# Shaping a minibinder for a thioredoxin-like protein

The target is a thioredoxin-like protein from the fungal order Hymenochaetales, or possibly one domain of it.

Target sequence: MFKSFLRSRPTVSIFHHPSSPQSDRALELLRSSLTAPYPPGEPNACPLEYDLEVVESSPPNPDQMQTIQSYLPKSQSLASAFVSAHPSAPSAAEQPQNPTELSDLAKKNLNAVKWPIVVDWMGGRASIGDVDGVKRMLDAIKSESGGTNC

Starting minibinder, 68 residues: SYYVIYLFKDDDYDFYSEKLITSDEAEAERLADEALASGEYEYVQGDYFDPDTGFVHIGPIIRKRKPQ

The predicted pose of the binder on its target:
């Protein structure tokens, strides 16, 4: 038994780093939001309804990076949003200048960018290295669904 | 529900070297203590996840190698 997926269900992707505790925390929050009452601790709340894509050990491709960047504040630089503080990350002189360079950087060195990268493609939202940002994203999805009771 | 025990070999707490999972709190505490005592790890963090309720509790178990 399945529901039709041709209607406009939200699609959320998580770009997951296999060695990142933050990525584990975000993934757990996303998965539990689909099976347990959301938000947590509200017994009459329903689980959320959205499609979750988990992308393991692979950064967004250049087109996806461009789209994700368009969801971020215009004042935020690409480097400040995506480049990690990890010692192997590029210096100020070596920062990626565009989504293609960012995607290539992440492919060559997963530790050079922040993880996880969580994207609500329909809602136009992204959370980068920020579990609280994922909570806010899920709250927005709940609000946009009309806040149904179970 | 379960504990996830992250084992870190250096001060880079963004990425763990090993991950252990157990539903038993006493085992989680023992694994964390043993990992630090082994000399291989600088820092151990154990989180608690409850998928039935959606709660994620970061860090009920923390162990760090003390300075000599």
């Amino acid at each position: 038994m399945f529901k039709s997926f041709l209607r406009s269900r939200p699609t959320v992707s998580i770009f997951h780093h296999p060695s990142s505790p933050q990525s584990d925390r975000a993934l757990e929050l996303l998965r539990s939001s689909l099976t347990a009452p959301y938000p947590p601790g509200e017994p009459n709340a329903c689980p959320l309804e959205y499609d979750l894509e988990v992308v393991e050990s692979s950064p967004p491709n250049p087109d996806q990076m461009q789209t994700i960047q368009s969801y971020l504040p215009k004042s935020q630089s690409l480097a400040s949003a995506f480049v990690s503080a990890h010692p192997s990350a590029p210096s100020a002189a070596e920062q990626p200048q565009n989504p293609t360079e960012l995607s290539d950087l992440a492919k060559k060195n997963l530790n050079a960018v922040k993880w996880p990268i969580v994207v609500d493609w329909m809602g136009g939202r992204a959370s980068i290295g920020d579990v609280d940002g994922v909570k806010r994203m899920l709250d927005a999805i709940k609000s946009e669904s009309g806040g149904t009771n179970c | 529900s379960y504990y996830v025990i992250y084992l870190f070999k250096d001060d880079d707490y963004d990425f763990y070297s090993e991950k252990l999972i157990t539903s038993d709190e006493a085992e989680a505490e023992r694994l964390a203590d043993e990992a630090l005592a082994s000399g291989e790890y600088e820092y151990v963090q154990g989180d608690y996840f409850d998928p039935d309720t959606g709660f994620v509790h970061i860090g009920p178990i923390i162990r760090k190698r003390k300075p000599q």

The site spans the target's His17–Ser20 loop and the following helix, which presents Pro21, Asp24, Arg25 and Glu28, with His86 and Pro40 at the edges. All structures and outcomes here are computed predictions, not assay results. Each round makes substitutions in the running best, initially the starting binder.

## 1. p.Tyr6His, p.Asp47Leu, p.Pro51Val

Binder Tyr6 rests against target Pro21 and hydrogen-bonds to Asp24, Asp47 forms a salt bridge with target Arg25, and Pro51 only grazes the surface. What happens when all three change?

The modelled interaction gets much weaker, with no reliable pose. Losing two polar links to the helix may be responsible.

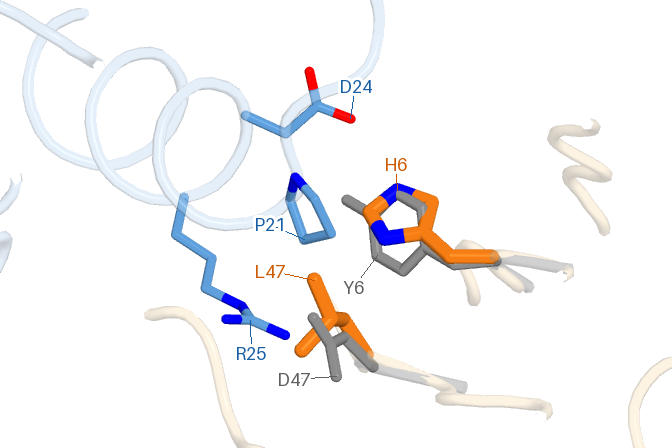
Substitutions p.Tyr6His and p.Asp47Leu are overlaid on the earlier pose, old side chains gray and new ones orange, with target Pro21, Asp24 and Arg25 in blue. The close-ups each come from a single predicted structure, whose polar contacts are dashed; the description keeps to bonds found in a majority of the models.

## 2. p.Asp12Glu, p.Tyr13Phe

Binder Asp12 hydrogen-bonds to target His86, while Tyr13 brushes target Pro21. Do two conservative substitutions matter?

Together they are predicted to be strongly deleterious. The binder's placement becomes uncertain, so contacts cannot explain why.

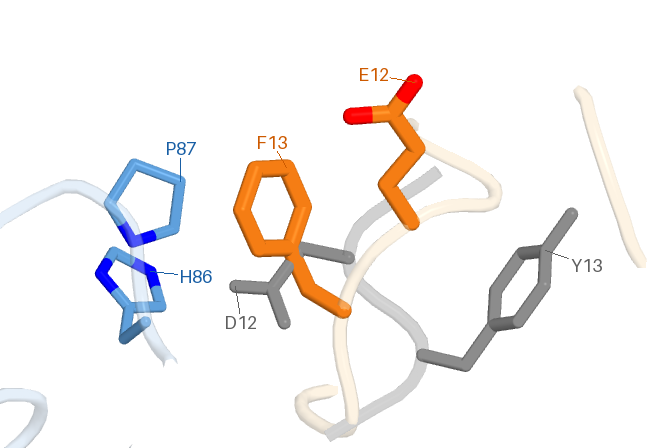
Substitutions p.Asp12Glu and p.Tyr13Phe appear with target His86 and Pro87.

## 3. p.Tyr6Phe, p.Tyr16Glu

Binder Tyr6 bonds to target Asp24. Tyr16 lies along target Pro18–Pro21, hydrogen-bonding to the backbone of Pro18 and Ser19. Can phenylalanine and glutamate stand in?

The pair is predicted to impair binding severely, and no dependable pose emerges. Glutamate probably cannot cover the loop as a ring does.

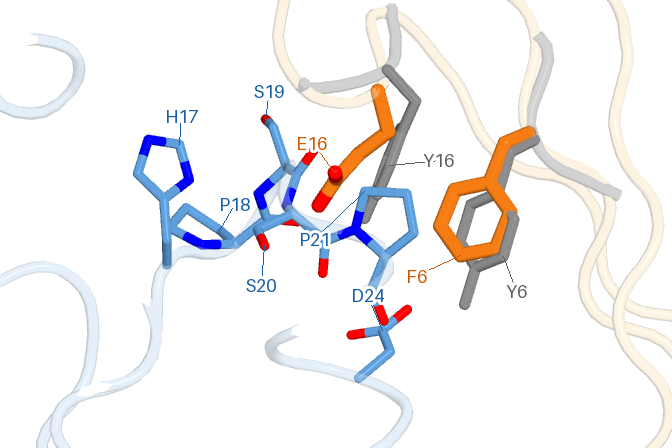
Substitutions p.Tyr6Phe and p.Tyr16Glu are overlaid on the earlier pose beside target His17–Pro21 and Asp24.

## 4. p.Phe15Thr, p.Ile58Val

Binder Phe15 nestles among target His17, Ser19, Ser20, His86, Asn111 and Trp115, and Ile58 leans on target Arg25. How do smaller side chains fare?

The variant is far inferior by the score and cannot be placed reliably. Threonine likely leaves the ring's niche underfilled.

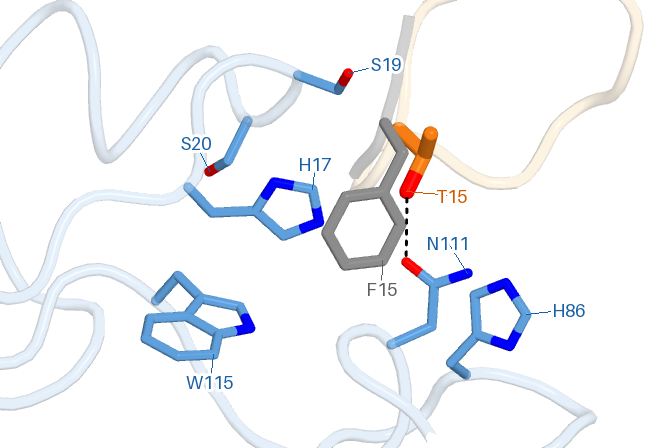
Substitution p.Phe15Thr appears with target His17, His86, Asn111 and Trp115.

## 5. p.Tyr6Ile, p.Asp12Thr, p.Ile58Ser

These binder positions contact target Asp24, His86 and Arg25, respectively. What follows from changing them together?

The modelled interaction gets weaker. Without a trustworthy pose, lost hydrogen bonds are only a possible cause.

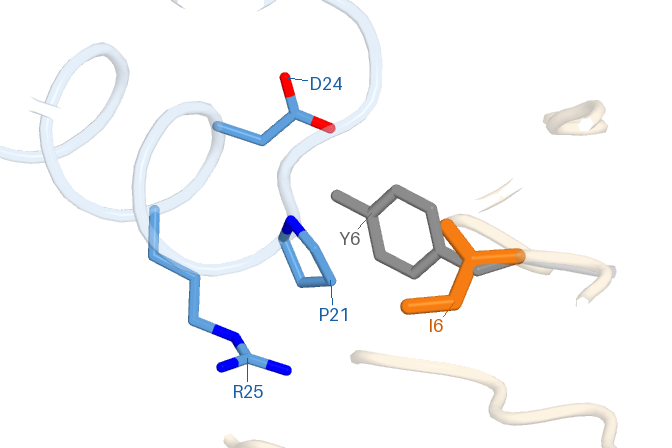
Substitution p.Tyr6Ile appears with target Pro21, Asp24 and Arg25.

## 6. p.Phe15Ser, p.Asp47Glu

Binder Phe15 fills the niche beside target Trp115, and Asp47 pairs with target Arg25. What do serine and a longer acid offer?

They are predicted to be very harmful, leaving the pose unresolved. Since the charge survives, suspicion falls on the missing ring, though glutamate's length could also matter.

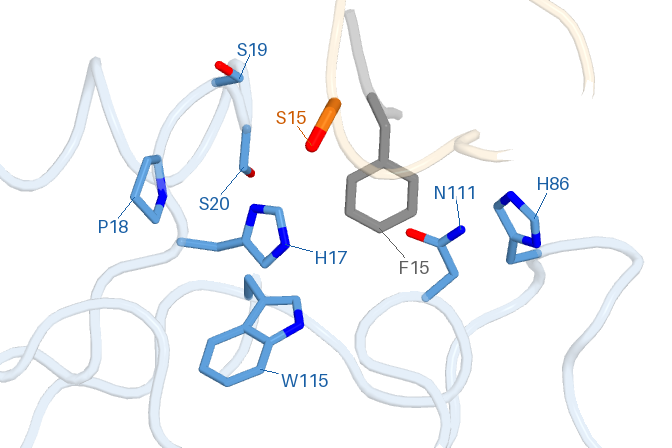
Substitution p.Phe15Ser appears with target His17, His86 and Trp115.

## 7. p.Tyr6Phe, p.Phe55Tyr

Binder Tyr6 hydrogen-bonds to target Asp24, and Phe55 touches target Pro40 and Gly41. What if one ring loses a hydroxyl and the other gains one?

The modelled interaction gets much weaker, with no credible placement. Sharing p.Tyr6Phe with round 3 suggests that its hydroxyl matters, but neither round isolates it.

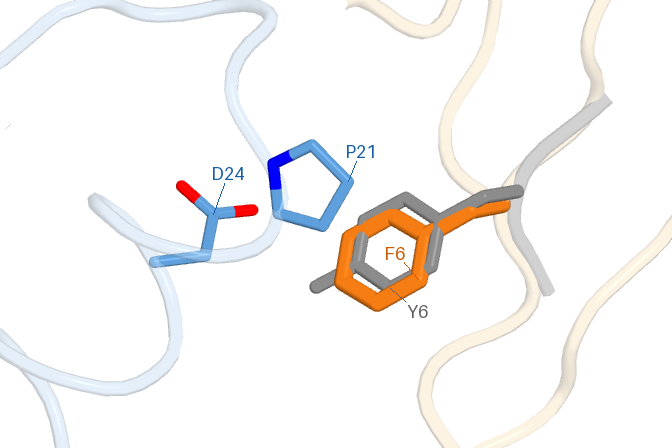
Substitution p.Tyr6Phe appears with target Pro21 and Asp24.

## 8. p.Tyr16Leu, p.Phe49Trp

Binder Tyr16 covers target Pro18–Pro21, while Phe49 lies against target Arg25 and Glu28. Do other hydrophobic shapes suit these surfaces?

These two are predicted to impair binding greatly. The pose is uncertain, but leucine cannot make a side-chain hydrogen bond, and tryptophan may crowd the helix.

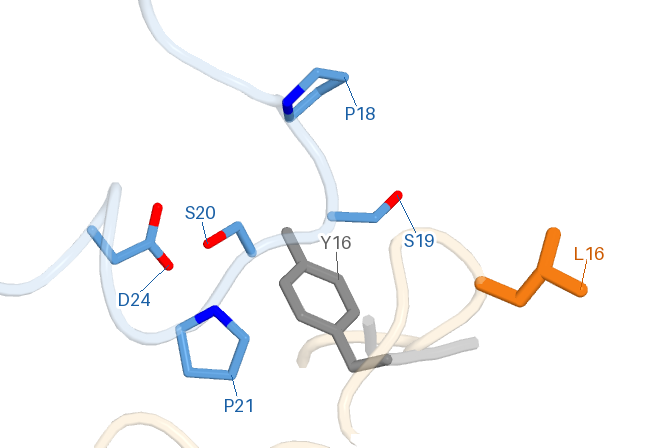
Substitution p.Tyr16Leu is overlaid on the earlier pose beside target Pro18–Pro21 and Asp24.

## 9. p.Asp12Asn, p.Gly54Gln

Binder Asp12 bonds to target His86, and Gly54 skims the region around target Pro40. What do two amides bring?

The variant is inferior by the score. Asn12 keeps the hydrogen bond and Gln54 reaches target Pro40, so the contacts do not explain the decline.

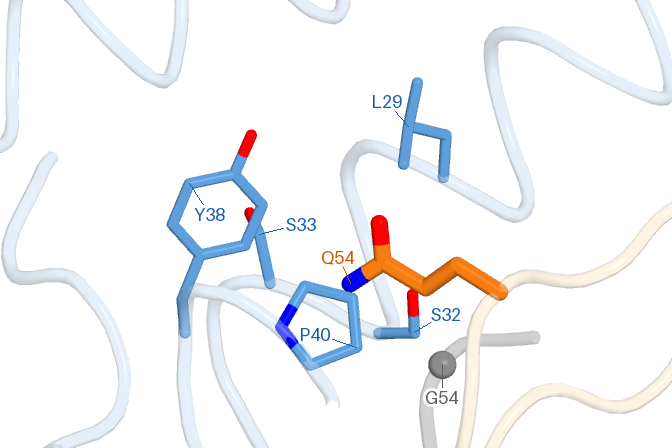
Substitution p.Gly54Gln appears with target Leu29, Ser32 and Pro40.

## 10. p.Phe15Ala, p.Ile58Asp

Binder Phe15 occupies its niche, and Ile58 touches target Arg25. How does a methyl in the niche combine with an acid near the arginine?

The combination is predicted to be strongly deleterious and yields no reliable pose. Three variants with small residues at binder position 15 now fare similarly, suggesting a need for bulk, although each carries another substitution.

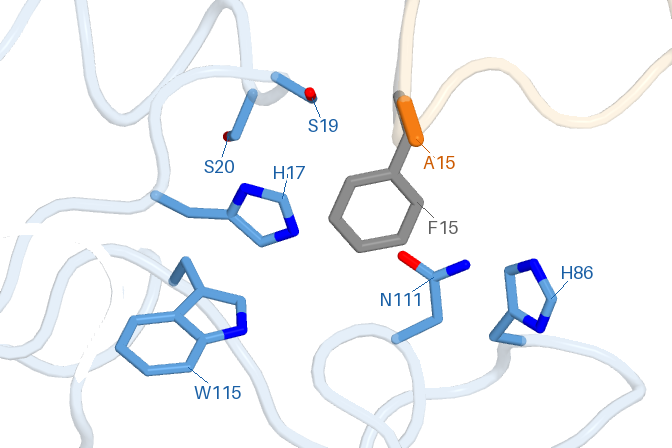
Substitution p.Phe15Ala appears with target His17, His86 and Trp115.

## 11. p.Tyr2Leu, p.Lys19Gln, p.Phe49Ser

Binder Tyr2 hydrogen-bonds to target Glu28, Lys19 forms a salt bridge with target Asp24, and Phe49 covers target Arg25 and Glu28. Are these contacts replaceable?

The modelled interaction gets weaker. Leu2 makes no lasting contact, Ser49 scarcely reaches target Glu28, and Gln19 hydrogen-bonds to target Asp24. Reduced packing and the lost charge pair plausibly contribute.

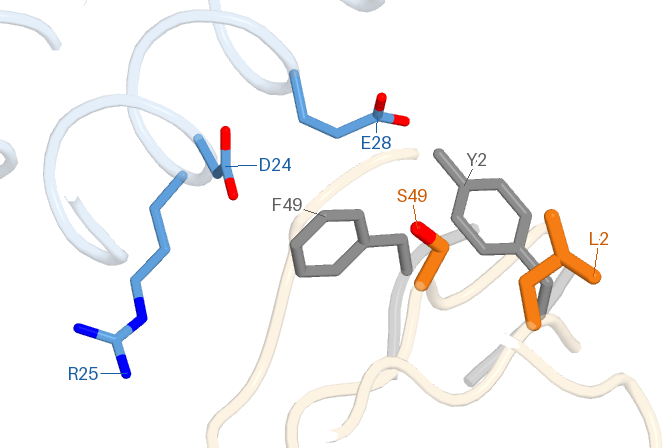
Substitutions p.Phe49Ser and p.Tyr2Leu appear with target Asp24, Arg25 and Glu28.

## 12. p.Tyr13Pro, p.Gly54Tyr

Binder Tyr13 and Gly54 make only glancing contact, near target Pro21 and Pro40 respectively. What do drastic substitutions do here?

They are predicted to be about neutral, and the starting design remains the running best. Tyr54 settles against target Pro40, while target Asp24 trades binder Tyr6 for Tyr16. Gains and losses may cancel.

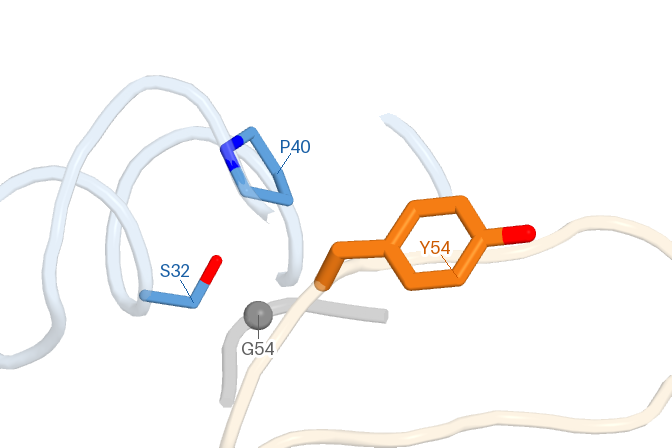
Substitution p.Gly54Tyr appears with target Ser32 and Pro40.

## 13. p.Tyr6Gln, p.Phe49His, p.Phe55Pro

Binder Tyr6 and Phe49 line the target helix, and Phe55 meets target Pro40 and Gly41. What comes of replacing all three?

The change is predicted to be harmful. Gln6, His49 and Pro55 touch target Pro21, Glu28 and Leu29, respectively. Lost packing on target Asp24 and Arg25 may outweigh a new hydrogen bond from binder Tyr16 to Asp24.

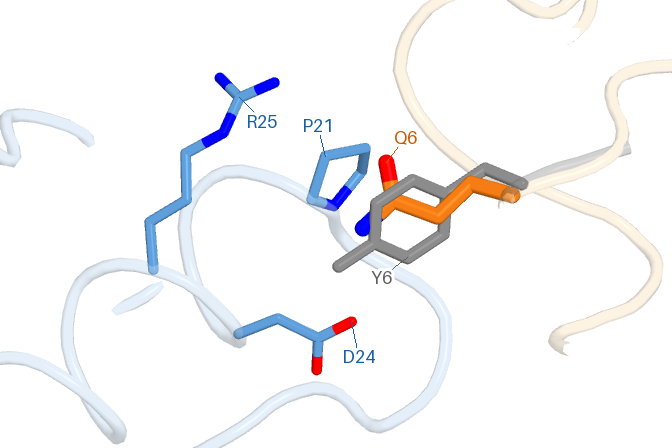
Substitution p.Tyr6Gln appears with target Pro21, Asp24 and Arg25.

## 14. p.Gln45Glu, p.Ile58Asn

Binder Gln45 hardly reaches target Arg25, while Ile58 rests against it. How does the arginine receive an acid and an amide?

The modelled interaction gets stronger, and this becomes the running best. Glu45 forms a salt bridge with target Arg25 and Asn58 still lies against it, though binder Phe49 loses that contact. The added charge pair is the likely reason, but it is not tested alone.

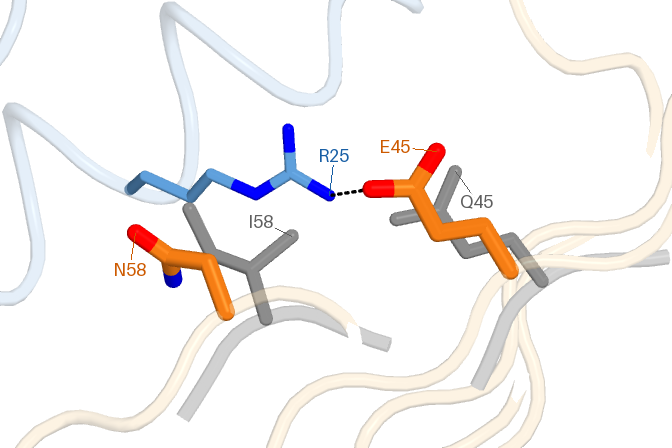
Substitutions p.Gln45Glu and p.Ile58Asn appear with target Arg25.

## 15. p.Phe8Met, p.His57Ser, p.Gly59Pro

Binder Phe8 sits against target Pro21, whereas His57 and Gly59 have no consistent target contact. Can mostly peripheral substitutions shift the result?

They are predicted to improve binding, and all three join the running best. Met8 retains the proline contact, Ser57 grazes target Arg25, and binder Phe49 and Val56 gain packing on that arginine. Pro59 stays off the target but may stiffen its loop. No single substitution can take the credit.

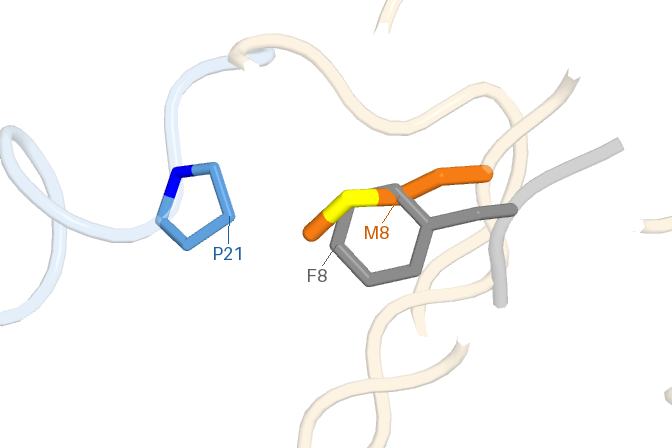
Substitution p.Phe8Met appears with target Pro21.

## 16. p.Glu45Ala, p.Pro60Val

Binder Glu45 pairs with target Arg25, and Pro60 presses against the same side chain. Can small hydrophobic residues serve instead?

By the score, the variant is far inferior to the running best. Neither new residue holds a contact, and binder Met8 and Val56 lose packing on the helix. The original pair probably helps seat the binder around the arginine.

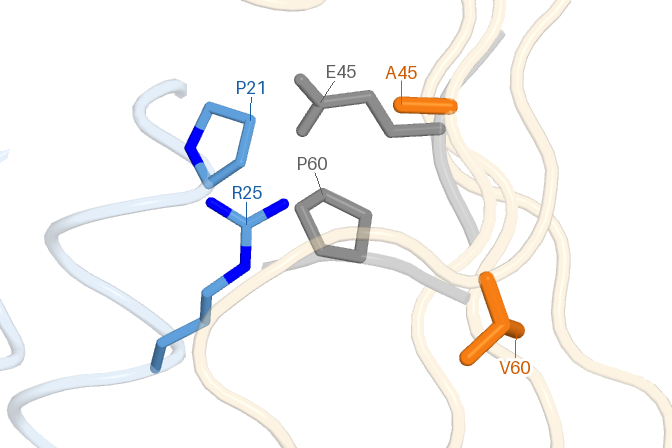
Substitutions p.Glu45Ala and p.Pro60Val appear with target Pro21 and Arg25.

## 17. p.Tyr2Gln, p.Asp11Asn, p.Asn58Ala

Binder Tyr2 now just brushes target Glu28, and Asp11 has no stable contact. Asn58 touches target Arg25 and Val131 and hydrogen-bonds to Asp132. What does replacing them do?

The set is predicted to be deleterious. Gln2 and Asn11 hold no contact, Ala58 merely grazes target Lys135, and binder Phe49 and Val56 slip off target Arg25. Losing Asn58's contacts is a plausible cause.

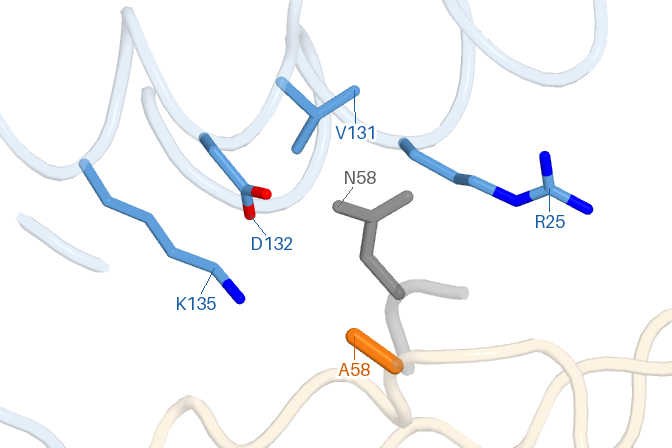
Substitution p.Asn58Ala appears with target Arg25, Val131, Asp132 and Lys135.

## What the target wants

The overall best comes from round 15 and is far superior to the start by the score. It carries p.Phe8Met, p.Gln45Glu, p.His57Ser, p.Ile58Asn and p.Gly59Pro, and its interface is confidently predicted.

Final sequence: SYYVIYLMKDDDYDFYSEKLITSDEAEAERLADEALASGEYEYVEGDYFDPDTGFVSNPPIIRKRKPQ

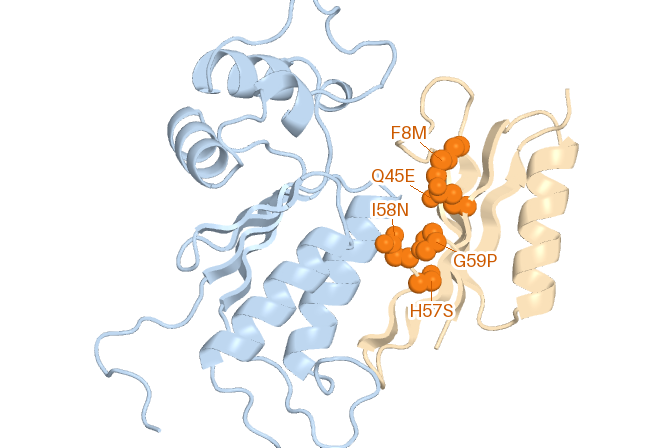
The final complex shows the target in pale blue and the binder in pale orange, with side chains that differ from the start as orange spheres.

At the target's His17–Ser20 loop, the predictions favor two binder aromatics: Phe15 filling the niche by target His86 and Trp115, and Tyr16 hydrogen-bonding to the loop's backbone. At target Pro21 and Asp24, they favor a hydroxyl-bearing ring at binder position 6, a hydrophobic residue at 8 and a positive charge at 19.

Around target Arg25, they favor binder acids at 45 and 47, nonpolar packing from Phe49, Val56 and Pro60, and an amide at 58 that reaches target Asp132.

Because the substitutions come in groups, these preferences are inferences. The predictions argue against shrinking the interface aromatics, removing the arginine's acidic partners or assuming that conservative substitutions are harmless, and they show no net reward for variants that add contact with target Pro40.